# Reshaping a minibinder against a Thermoprotei DUF3194 protein

A lone tryptophan marks one end of the binding site on this DUF3194 domain-containing protein from Thermoprotei. It sits in a loop leading into a beta strand, and a helix runs alongside.

Target sequence: MQVKKIAENQKIKTIETTSNAISDFLETYVEKGLLKDYEISVNLSDDWPYTLDIEIICNPSPLASKELINDIIEKALSLGFEKAKEIFSEIGLIEV

Starting minibinder, 93 residues: NLKDFFKSLEKAVEALKKEDGDGFALTVRVILMKGDRARAKQILPIGPDPDEALEKIEKKIKKFVKKFKEDNDDDDDDEIEFNYQIKSLAINN

Here is the predicted structure of the unmutated complex.
């Protein structure tokens, strides 16, 4: 099996664009008063085999139902994952 | 709950072992909610070995759940809402 390589500048770009997409999305809900705050962590391992790890911590407002918070987090993760898939498509990653 | 998650994860890994390919990816999303706290983790190991991906996910999710429980003052694990999603992805060369 050949080693799959991702360039360092692409790894950095992926981390930043993934983090920014999630942050921009969650910030709109802070502005709406549905989240008090949030924290985001995006990590990508250095070499093949790769692991992308996204963690989100949310502090919901009492105004937000659990169903709404779940939907917000699901959408935030989906946005981040779509950005990350752009880099992995270069090594042939596709949904099946 | 966590036991259902691990059982589902093992099934997904066994299905991946039956596929022909140059490599596999497995994406796992877990959302934990209790009271006024919410945390989520999404993990995507990409590599040639589904068993390695399984081990990595299990270790990370166990730690994630343990950390969530430690950050809460409430002893009652039955109040933790555990939502998860597992998808397999292919590497196509």
């Amino acid at each position: 099996m050949q080693v799959k390589k991702i360039a360092e500048n692409q790894k950095i770009k992926t981390i930043e664009t993934t983090s920014n997409a999630i942050s921009d999305f969650l910030e709109t809900y802070v502005e709406k008063g549905l989240l008090k705050d949030y924290e985001i962590s995006v990590n990508l391992s250095d070499d093949w085999p790769y692991t992308l790890d996204i963690e989100i911590i949310c502090n919901p407002s009492p105004l937000a139902s659990k169903e709404l918070i779940n939907d917000i987090i699901e959408k935030a993760l989906s946005l981040g994952f779509e950005k990350a898939k752009e880099i992995f498509s270069e090594i042939g990653l596709i949904e099946v | 709950n966590l036991k259902d998650f691990f059982k589902s994860l093992e099934k997904a890994v066994e299905a991946l072992k039956k596929e022909d390919g140059d490599g596999f990816a497995l994406t796992v999303r877990v959302i934990l909610m209790k009271g006024d706290r919410a945390r989520a983790k999404q993990i995507l190991p990409i590599g040639p070995d589904p068993d390695e991906a399984l081990e990595k996910i299990e270790k990370k999710i166990k730690k994630f759940v343990k950390k969530f429980k430690e950050d809460n003052d409430d002893d009652d694990d039955d109040e933790i809402e555990f939502n998860y999603q597992i998808k397999s992805l292919a590497i196509n060369n």

All structures and outcomes here were computed by prediction, and none was measured in an experiment.

In the starting model, the binder's second strand paired with the target strand from Tyr50 to Cys58. Its first strand lay against the target helix around Ile73, Glu74 and Leu77. Every swap below was made in the binder, and each trial was compared with the incumbent, the best design up to that point.

## Trial 1: Positions 39 and 42

Glutamine in place of Arg39 and leucine in place of Gln42 performed about as well as the starting design, which remained the incumbent. On the second strand, position 39 still rested on target Ile57. Leu42 kept the backbone hydrogen bond to target Ile54 and the contact with target Leu77, and also packed against Ile54. The extra nonpolar contact brought no net benefit.

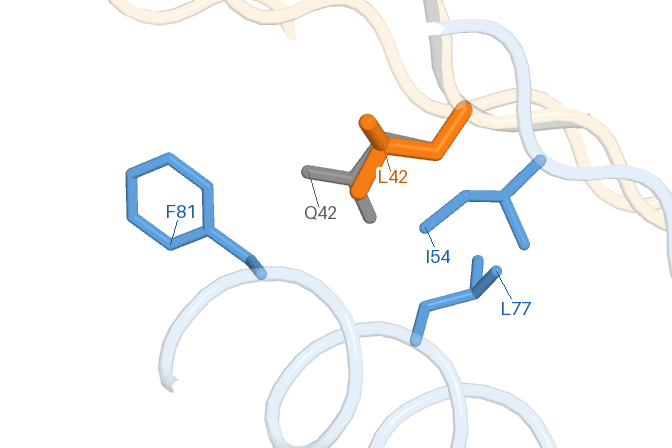
Leucine in place of Gln42 near target Ile54, Leu77 and Phe81, with the old side chain gray, the new one orange and target residues blue. Throughout, dashed lines are the polar contacts of just the one model drawn; the discussion ignores those that don't recur across predictions.

## Trial 2: Positions 39, 40 and 90

With lysine in place of Arg39, proline in place of Ala40 and arginine in place of Ala90, the design underperformed severely in silico. It could not be placed reliably on the target. Ala40 had shared a backbone hydrogen bond with target Ile56. Proline lacks an amide hydrogen and distorts strands, making it the likeliest cause, although it was not tested alone.

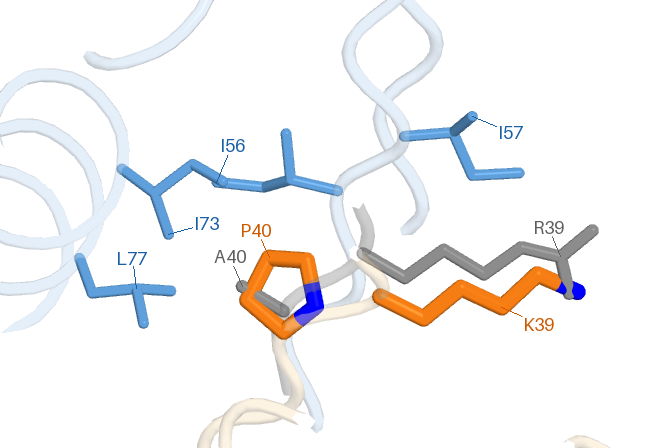
Proline in place of Ala40 and lysine in place of Arg39, with target Ile56, Ile57, Ile73 and Leu77.

## Trial 3: Positions 33 and 91

Isoleucine in place of Met33, together with valine in place of Ile91, outperformed the incumbent in silico, and both were carried forward. On the first strand, Met33 had lain against target Ile69 and Asn70, whereas Ile33 met target Lys66 and Asn70. In the binder's tail, Val91 settled onto target Leu93, which isoleucine had only grazed. Binder Ala25 also reached target Phe88, and binder Ile31 reached target Leu77. Closer nonpolar packing may explain the gain, but neither swap can be credited separately.

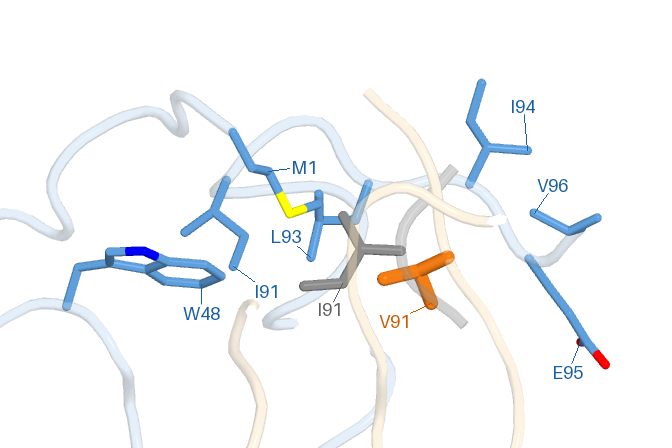
Valine in place of binder Ile91, with target Trp48, Leu93, Ile94 and Glu95.

## Trial 4: Positions 43, 92 and 93

Valine in place of Ile43, aspartate in place of Asn92 and glycine in place of Asn93 underperformed in silico. Position 43 hardly met the target in either form. In the tail, position 92 moved its backbone hydrogen bond from target Ile94 to Gly92, and position 93 lost its bond to the backbone of target Gln2. A looser tail, as glycine tends to produce, may have been the cost.

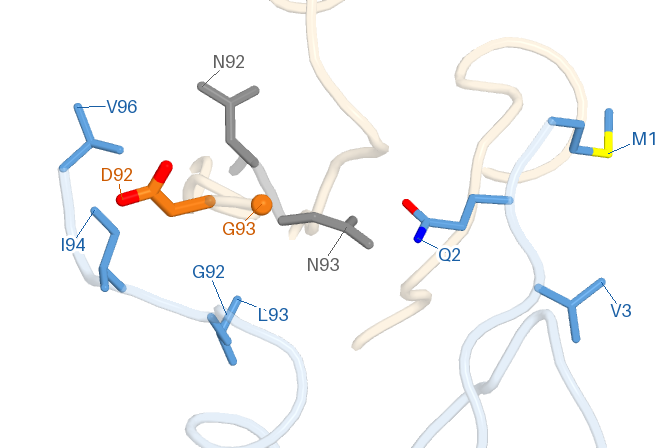
Aspartate in place of Asn92 and glycine in place of Asn93, near target Gln2, Gly92, Ile94 and Val96.

## Trial 5: Positions 31 and 64

A design with methionine in place of Ile31 and isoleucine in place of Phe64 underperformed by a wide margin in silico, and it docked differently. Ile31 had covered target Ile73, Glu74 and Leu77, while methionine lay farther along that helix, on Leu77 and Phe81. On the binder's second helix, position 64 lost its contact with target Glu55. Giving up either the strand-favoring branched side chain or the aromatic ring could have unsettled the arrangement.

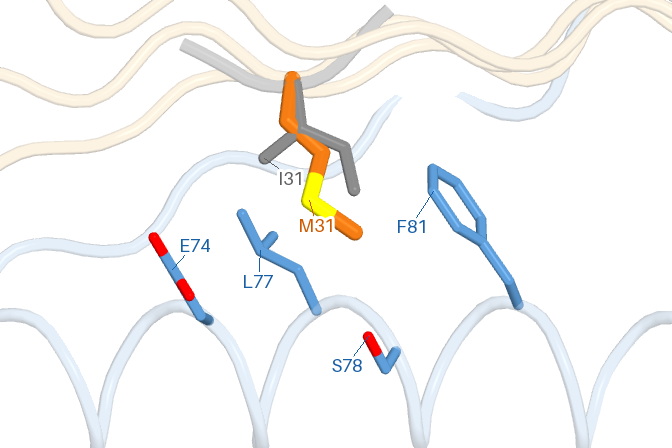
Methionine in place of Ile31 near target Glu74, Leu77 and Phe81, with the old binder overlaid on the new pose.

## Trial 6: Positions 42 and 93

Serine in place of Gln42 and arginine in place of Asn93 underperformed the incumbent in silico. Serine preserved the strand pairing with target Ile54 but lost glutamine's hydrogen bond to the backbone of target Leu77. Binder Ile31 also lost contact with that leucine. Arg93 kept the bond to target Gln2 and added packing there, so serine's short reach seemed the more probable problem.

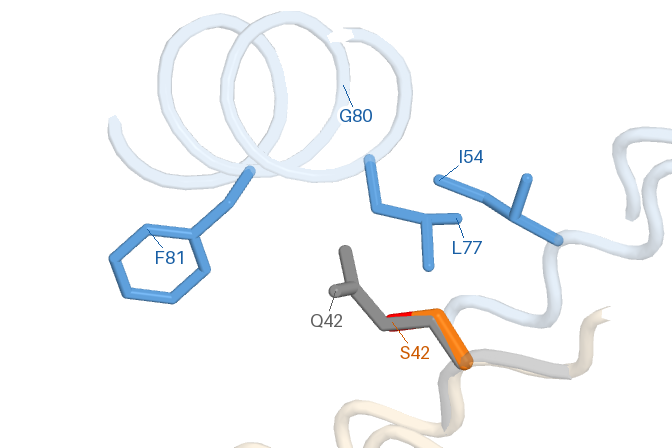
Serine in place of Gln42, with target Ile54, Leu77, Gly80 and Phe81.

## Trial 7: Positions 23, 36 and 45

Arginine in place of Gly23, asparagine in place of Asp36 and phenylalanine in place of Pro45 outperformed the incumbent in silico, and all three were kept. Gly23, in a loop, had scarcely reached the target. Arginine lay against target Trp48 and hydrogen-bonded to the backbone of target Gly92, a natural role for a long side chain with a flat, hydrogen-donating tip.

Phe45 packed against target Pro49, where proline had made only glancing contacts nearby, and it gave the second strand a normal backbone amide. Position 36 stayed peripheral. Better coverage of the tryptophan loop was a plausible reason for the gain, though the contributions were not separated.

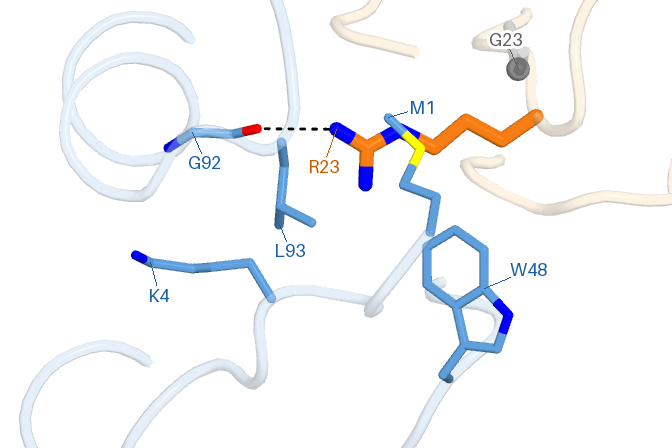
Arginine in place of Gly23, with target Met1, Trp48, Gly92 and Leu93.

## Trial 8: Positions 44 and 81

With lysine in place of Leu44 and arginine in place of Glu81, the binder underperformed heavily in silico. Leu44 had paired with the backbone of target Leu52 and nestled against target Phe81 and Phe88. The binder now sat differently, with Lys44 pairing with target Tyr50 and forming a salt bridge to target Glu95. Position 81, previously marginal, bridged to target Glu74. The shift suggested that the aromatic patch accommodated a charge poorly.

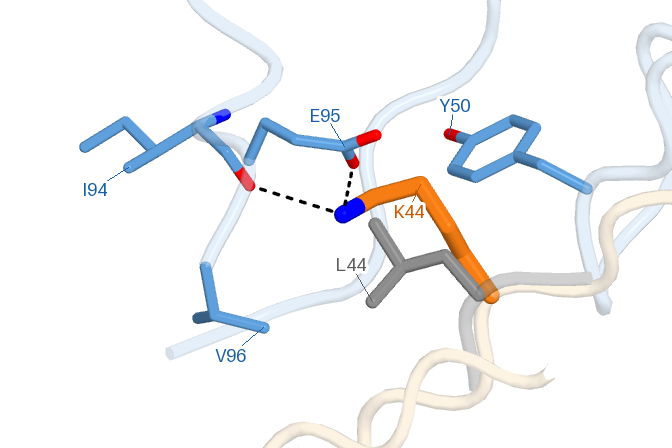
Lysine in place of Leu44 near target Tyr50, Ile94 and Glu95, with the old binder overlaid on the new pose.

## Trial 9: Positions 42, 81 and 93

Arginine in place of Gln42, serine in place of Glu81 and aspartate in place of Asn93 roughly matched the incumbent and were not adopted. Arg42 kept the bond to target Ile54 and the contact with target Phe81, while also reaching target Leu77. Like leucine and glutamine, it apparently had enough length for this spot. Positions 81 and 93 had little contact to lose.

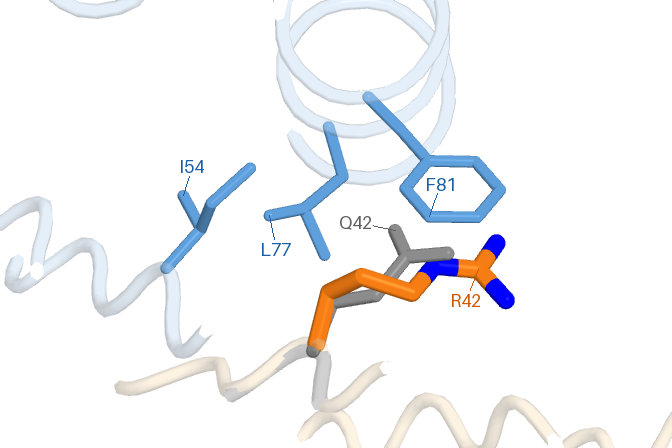
Arginine in place of Gln42, with target Ile54, Leu77 and Phe81.

## Trial 10: Positions 27, 31 and 90

The combination of isoleucine in place of Thr27, lysine in place of Ile31 and histidine in place of Ala90 underperformed in silico. Position 27 still touched target Phe81, and Lys31 added a hydrogen bond to target Asn70 and a salt bridge to target Glu74. However, His90 lost alanine's backbone bond to target Glu95, and binder Lys41 lost its salt bridge to target Asp53. Those losses, or the cost of partly burying lysine, may have outweighed the new polar contacts.

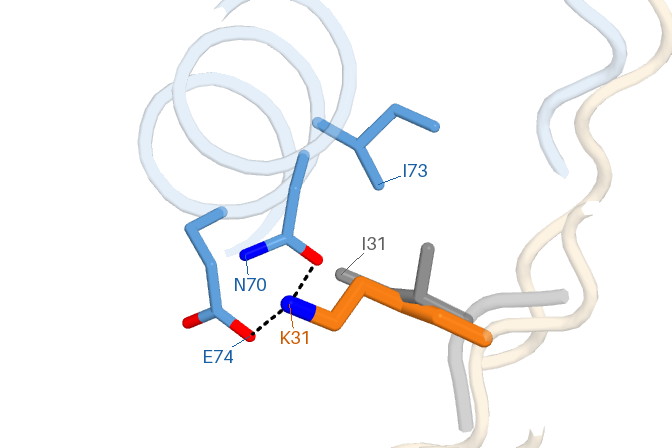
Lysine in place of Ile31, with target Asn70, Ile73 and Glu74.

## Trial 11: Positions 37 and 39

Phenylalanine in place of Arg37 and tyrosine in place of Arg39 made little difference in silico, so the incumbent stood. Position 37 still only brushed target Cys58 and Pro60, and tyrosine leaned on target Ile57 as arginine had. This end of the second strand seemed fairly indifferent to charge or aromatic bulk.

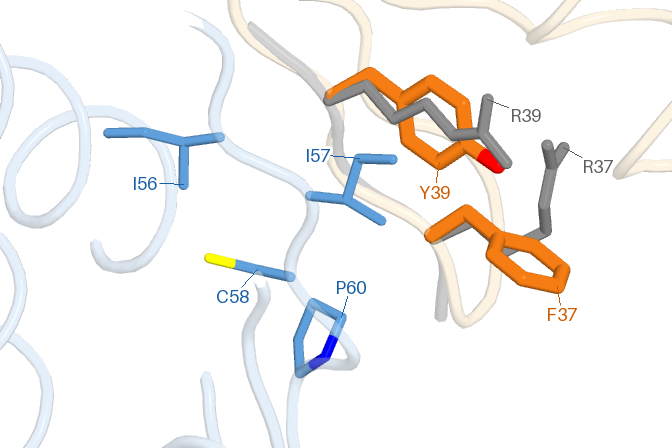
Tyrosine in place of Arg39 and phenylalanine in place of Arg37, with target Ile57, Cys58 and Pro60.

## Trial 12: Positions 29, 33 and 37

Isoleucine in place of Arg29, methionine in place of Ile33 and glycine in place of Arg37 came out about level with the incumbent, which was retained. Position 29 gave up a salt bridge to target Glu74, a hydrogen bond to target Ser78 and most of its contact with target Leu77. Met33 added target Ile69, and position 37 remained marginal. The contacts did not explain why the losses cost so little.

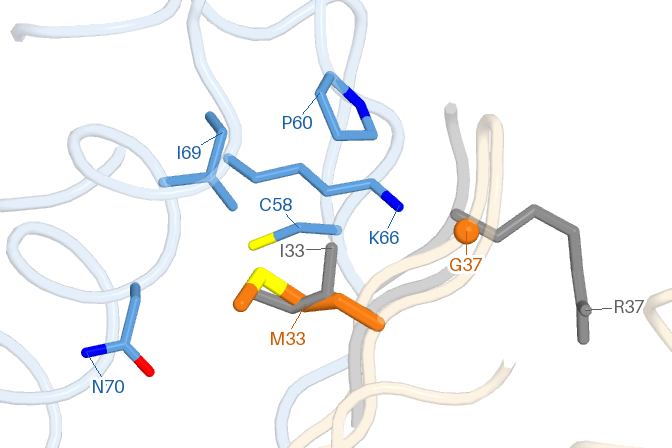
Methionine in place of Ile33 and glycine in place of Arg37, with target Cys58, Lys66, Ile69 and Asn70.

## Trial 13: Positions 44 and 52

With phenylalanine in place of Leu44 and tyrosine in place of Glu52, the design performed on a par with the incumbent and did not replace it. Phe44 preserved the strand pairing and the contacts with target Phe81 and Phe88, adding packing against target Leu52 and Ile94. Binder Tyr52 reached target Pro49 from the second helix. The aromatic patch appeared to accept a larger nonpolar group without rewarding it.

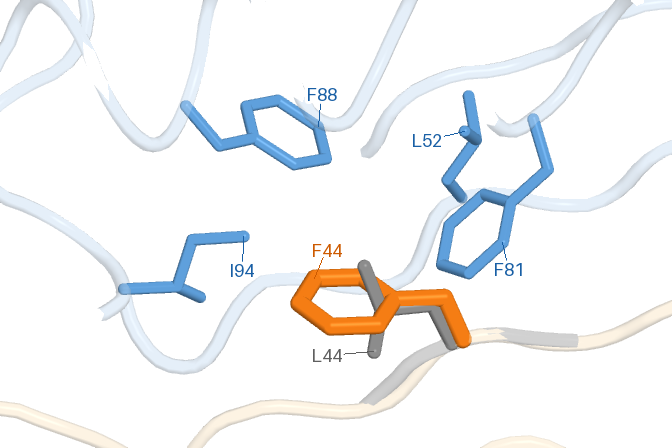
Phenylalanine in place of Leu44, with target Leu52, Phe81, Phe88 and Ile94.

## Trial 14: Positions 39, 44 and 81

Methionine in place of Arg39, arginine in place of Leu44 and arginine in place of Glu81 underperformed in silico. Met39 stayed on target Ile57, and Arg81 gained a salt bridge to target Glu67. Arg44 held the strand pairing and reached target Val96 but lost target Phe88, while binder Thr27 came away from target Phe81. Charge at position 44 was again the likely problem, although both charged variants also carried Arg81.

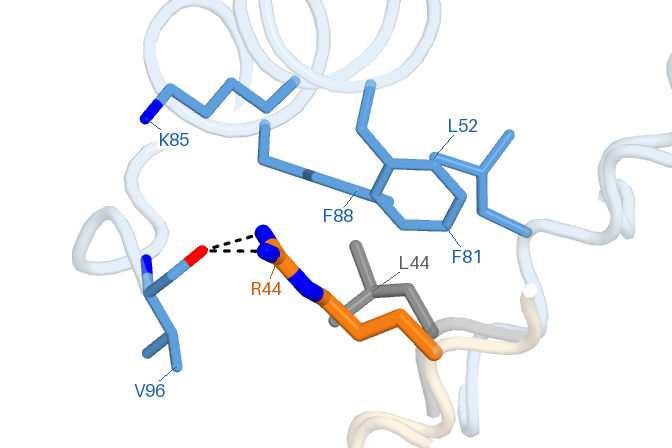
Arginine in place of Leu44, with target Leu52, Phe81, Phe88 and Val96.

## Trial 15: Positions 27 and 91

Serine in place of Thr27, paired with phenylalanine in place of Val91, underperformed in silico. Lacking threonine's methyl group, Ser27 no longer touched target Phe81, and binder Leu89 lost that ring too. Phe91 packed against target Ile94, which valine had only skimmed. Uncovering the target phenylalanine may have cost more than the tail gained.

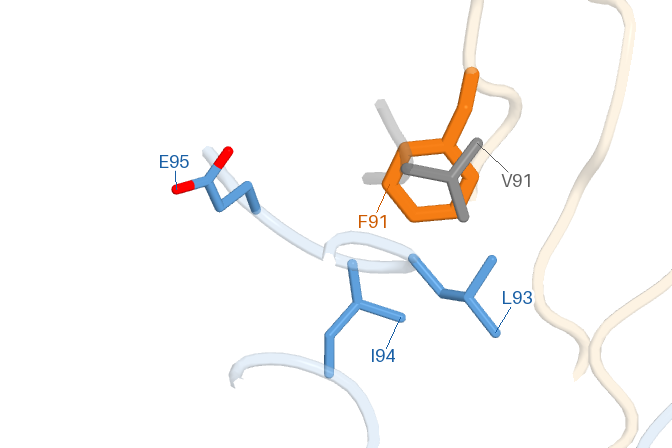
Phenylalanine in place of Val91 near target Leu93, Ile94 and Glu95, with the old binder overlaid on the new pose.

## Trial 16: Positions 46, 92 and 93

A design with glutamate in place of Ile46 and lysine in place of both Asn92 and Asn93 underperformed in silico. Glu46 kept the backbone bond to target Tyr50 and the contact with target Trp48, but left target Phe88 for target Leu93 and Ile94. Neither lysine made a lasting contact, and Asn92's bond to target Gly92 was gone. Binder Thr27 and Leu89 also lost target Phe81. A carboxylate probably suited this nonpolar corner poorly, though the tail swaps may have contributed.

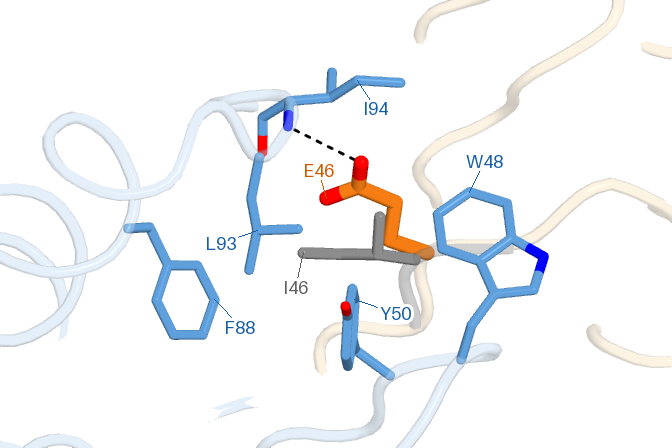
Glutamate in place of Ile46, with target Trp48, Tyr50, Phe88, Leu93 and Ile94.

## The best design and what the target wants

The best design came from trial 7 and far outperformed the start in silico, with a confidently predicted interface. It carried Ile33 and Val91 from trial 3, plus Arg23, Asn36 and Phe45.

Final sequence: NLKDFFKSLEKAVEALKKEDGDRFALTVRVILIKGNRARAKQILFIGPDPDEALEKIEKKIKKFVKKFKEDNDDDDDDEIEFNYQIKSLAVNN

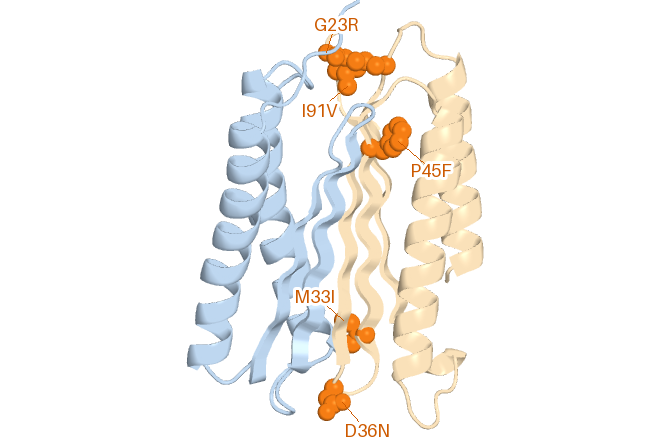
The final complex, with the target pale blue, the binder pale orange and side chains that differ from the start as orange spheres.

The predictions favored an unbroken strand pairing, with binder positions 38, 40, 42, 44 and 46 bonded to the backbones of target Cys58, Ile56, Ile54, Leu52 and Tyr50. Beside it they favored nonpolar cover: leucine or phenylalanine at 44 against target Phe81 and Phe88, isoleucine at 46 against target Trp48 and Phe88, isoleucine at 31 on the target helix, and Thr27 and Leu89 on target Phe81. Position 42 did best with glutamine, leucine or arginine, all longer than serine.

At the edges, the favored design placed Arg23 and Phe45 on the tryptophan loop and set Lys41 and Lys60 against the target strand's acidic side chains. Binder positions 37 and 39 tolerated varied chemistry.

Since the swaps came in groups, each rule remains an inference. The predictions argued against proline in the middle of the paired strand, charges at binder positions 31, 44 or 46, shorter side chains at 27 or 42, and tail changes that gave up hydrogen bonds to the target backbone.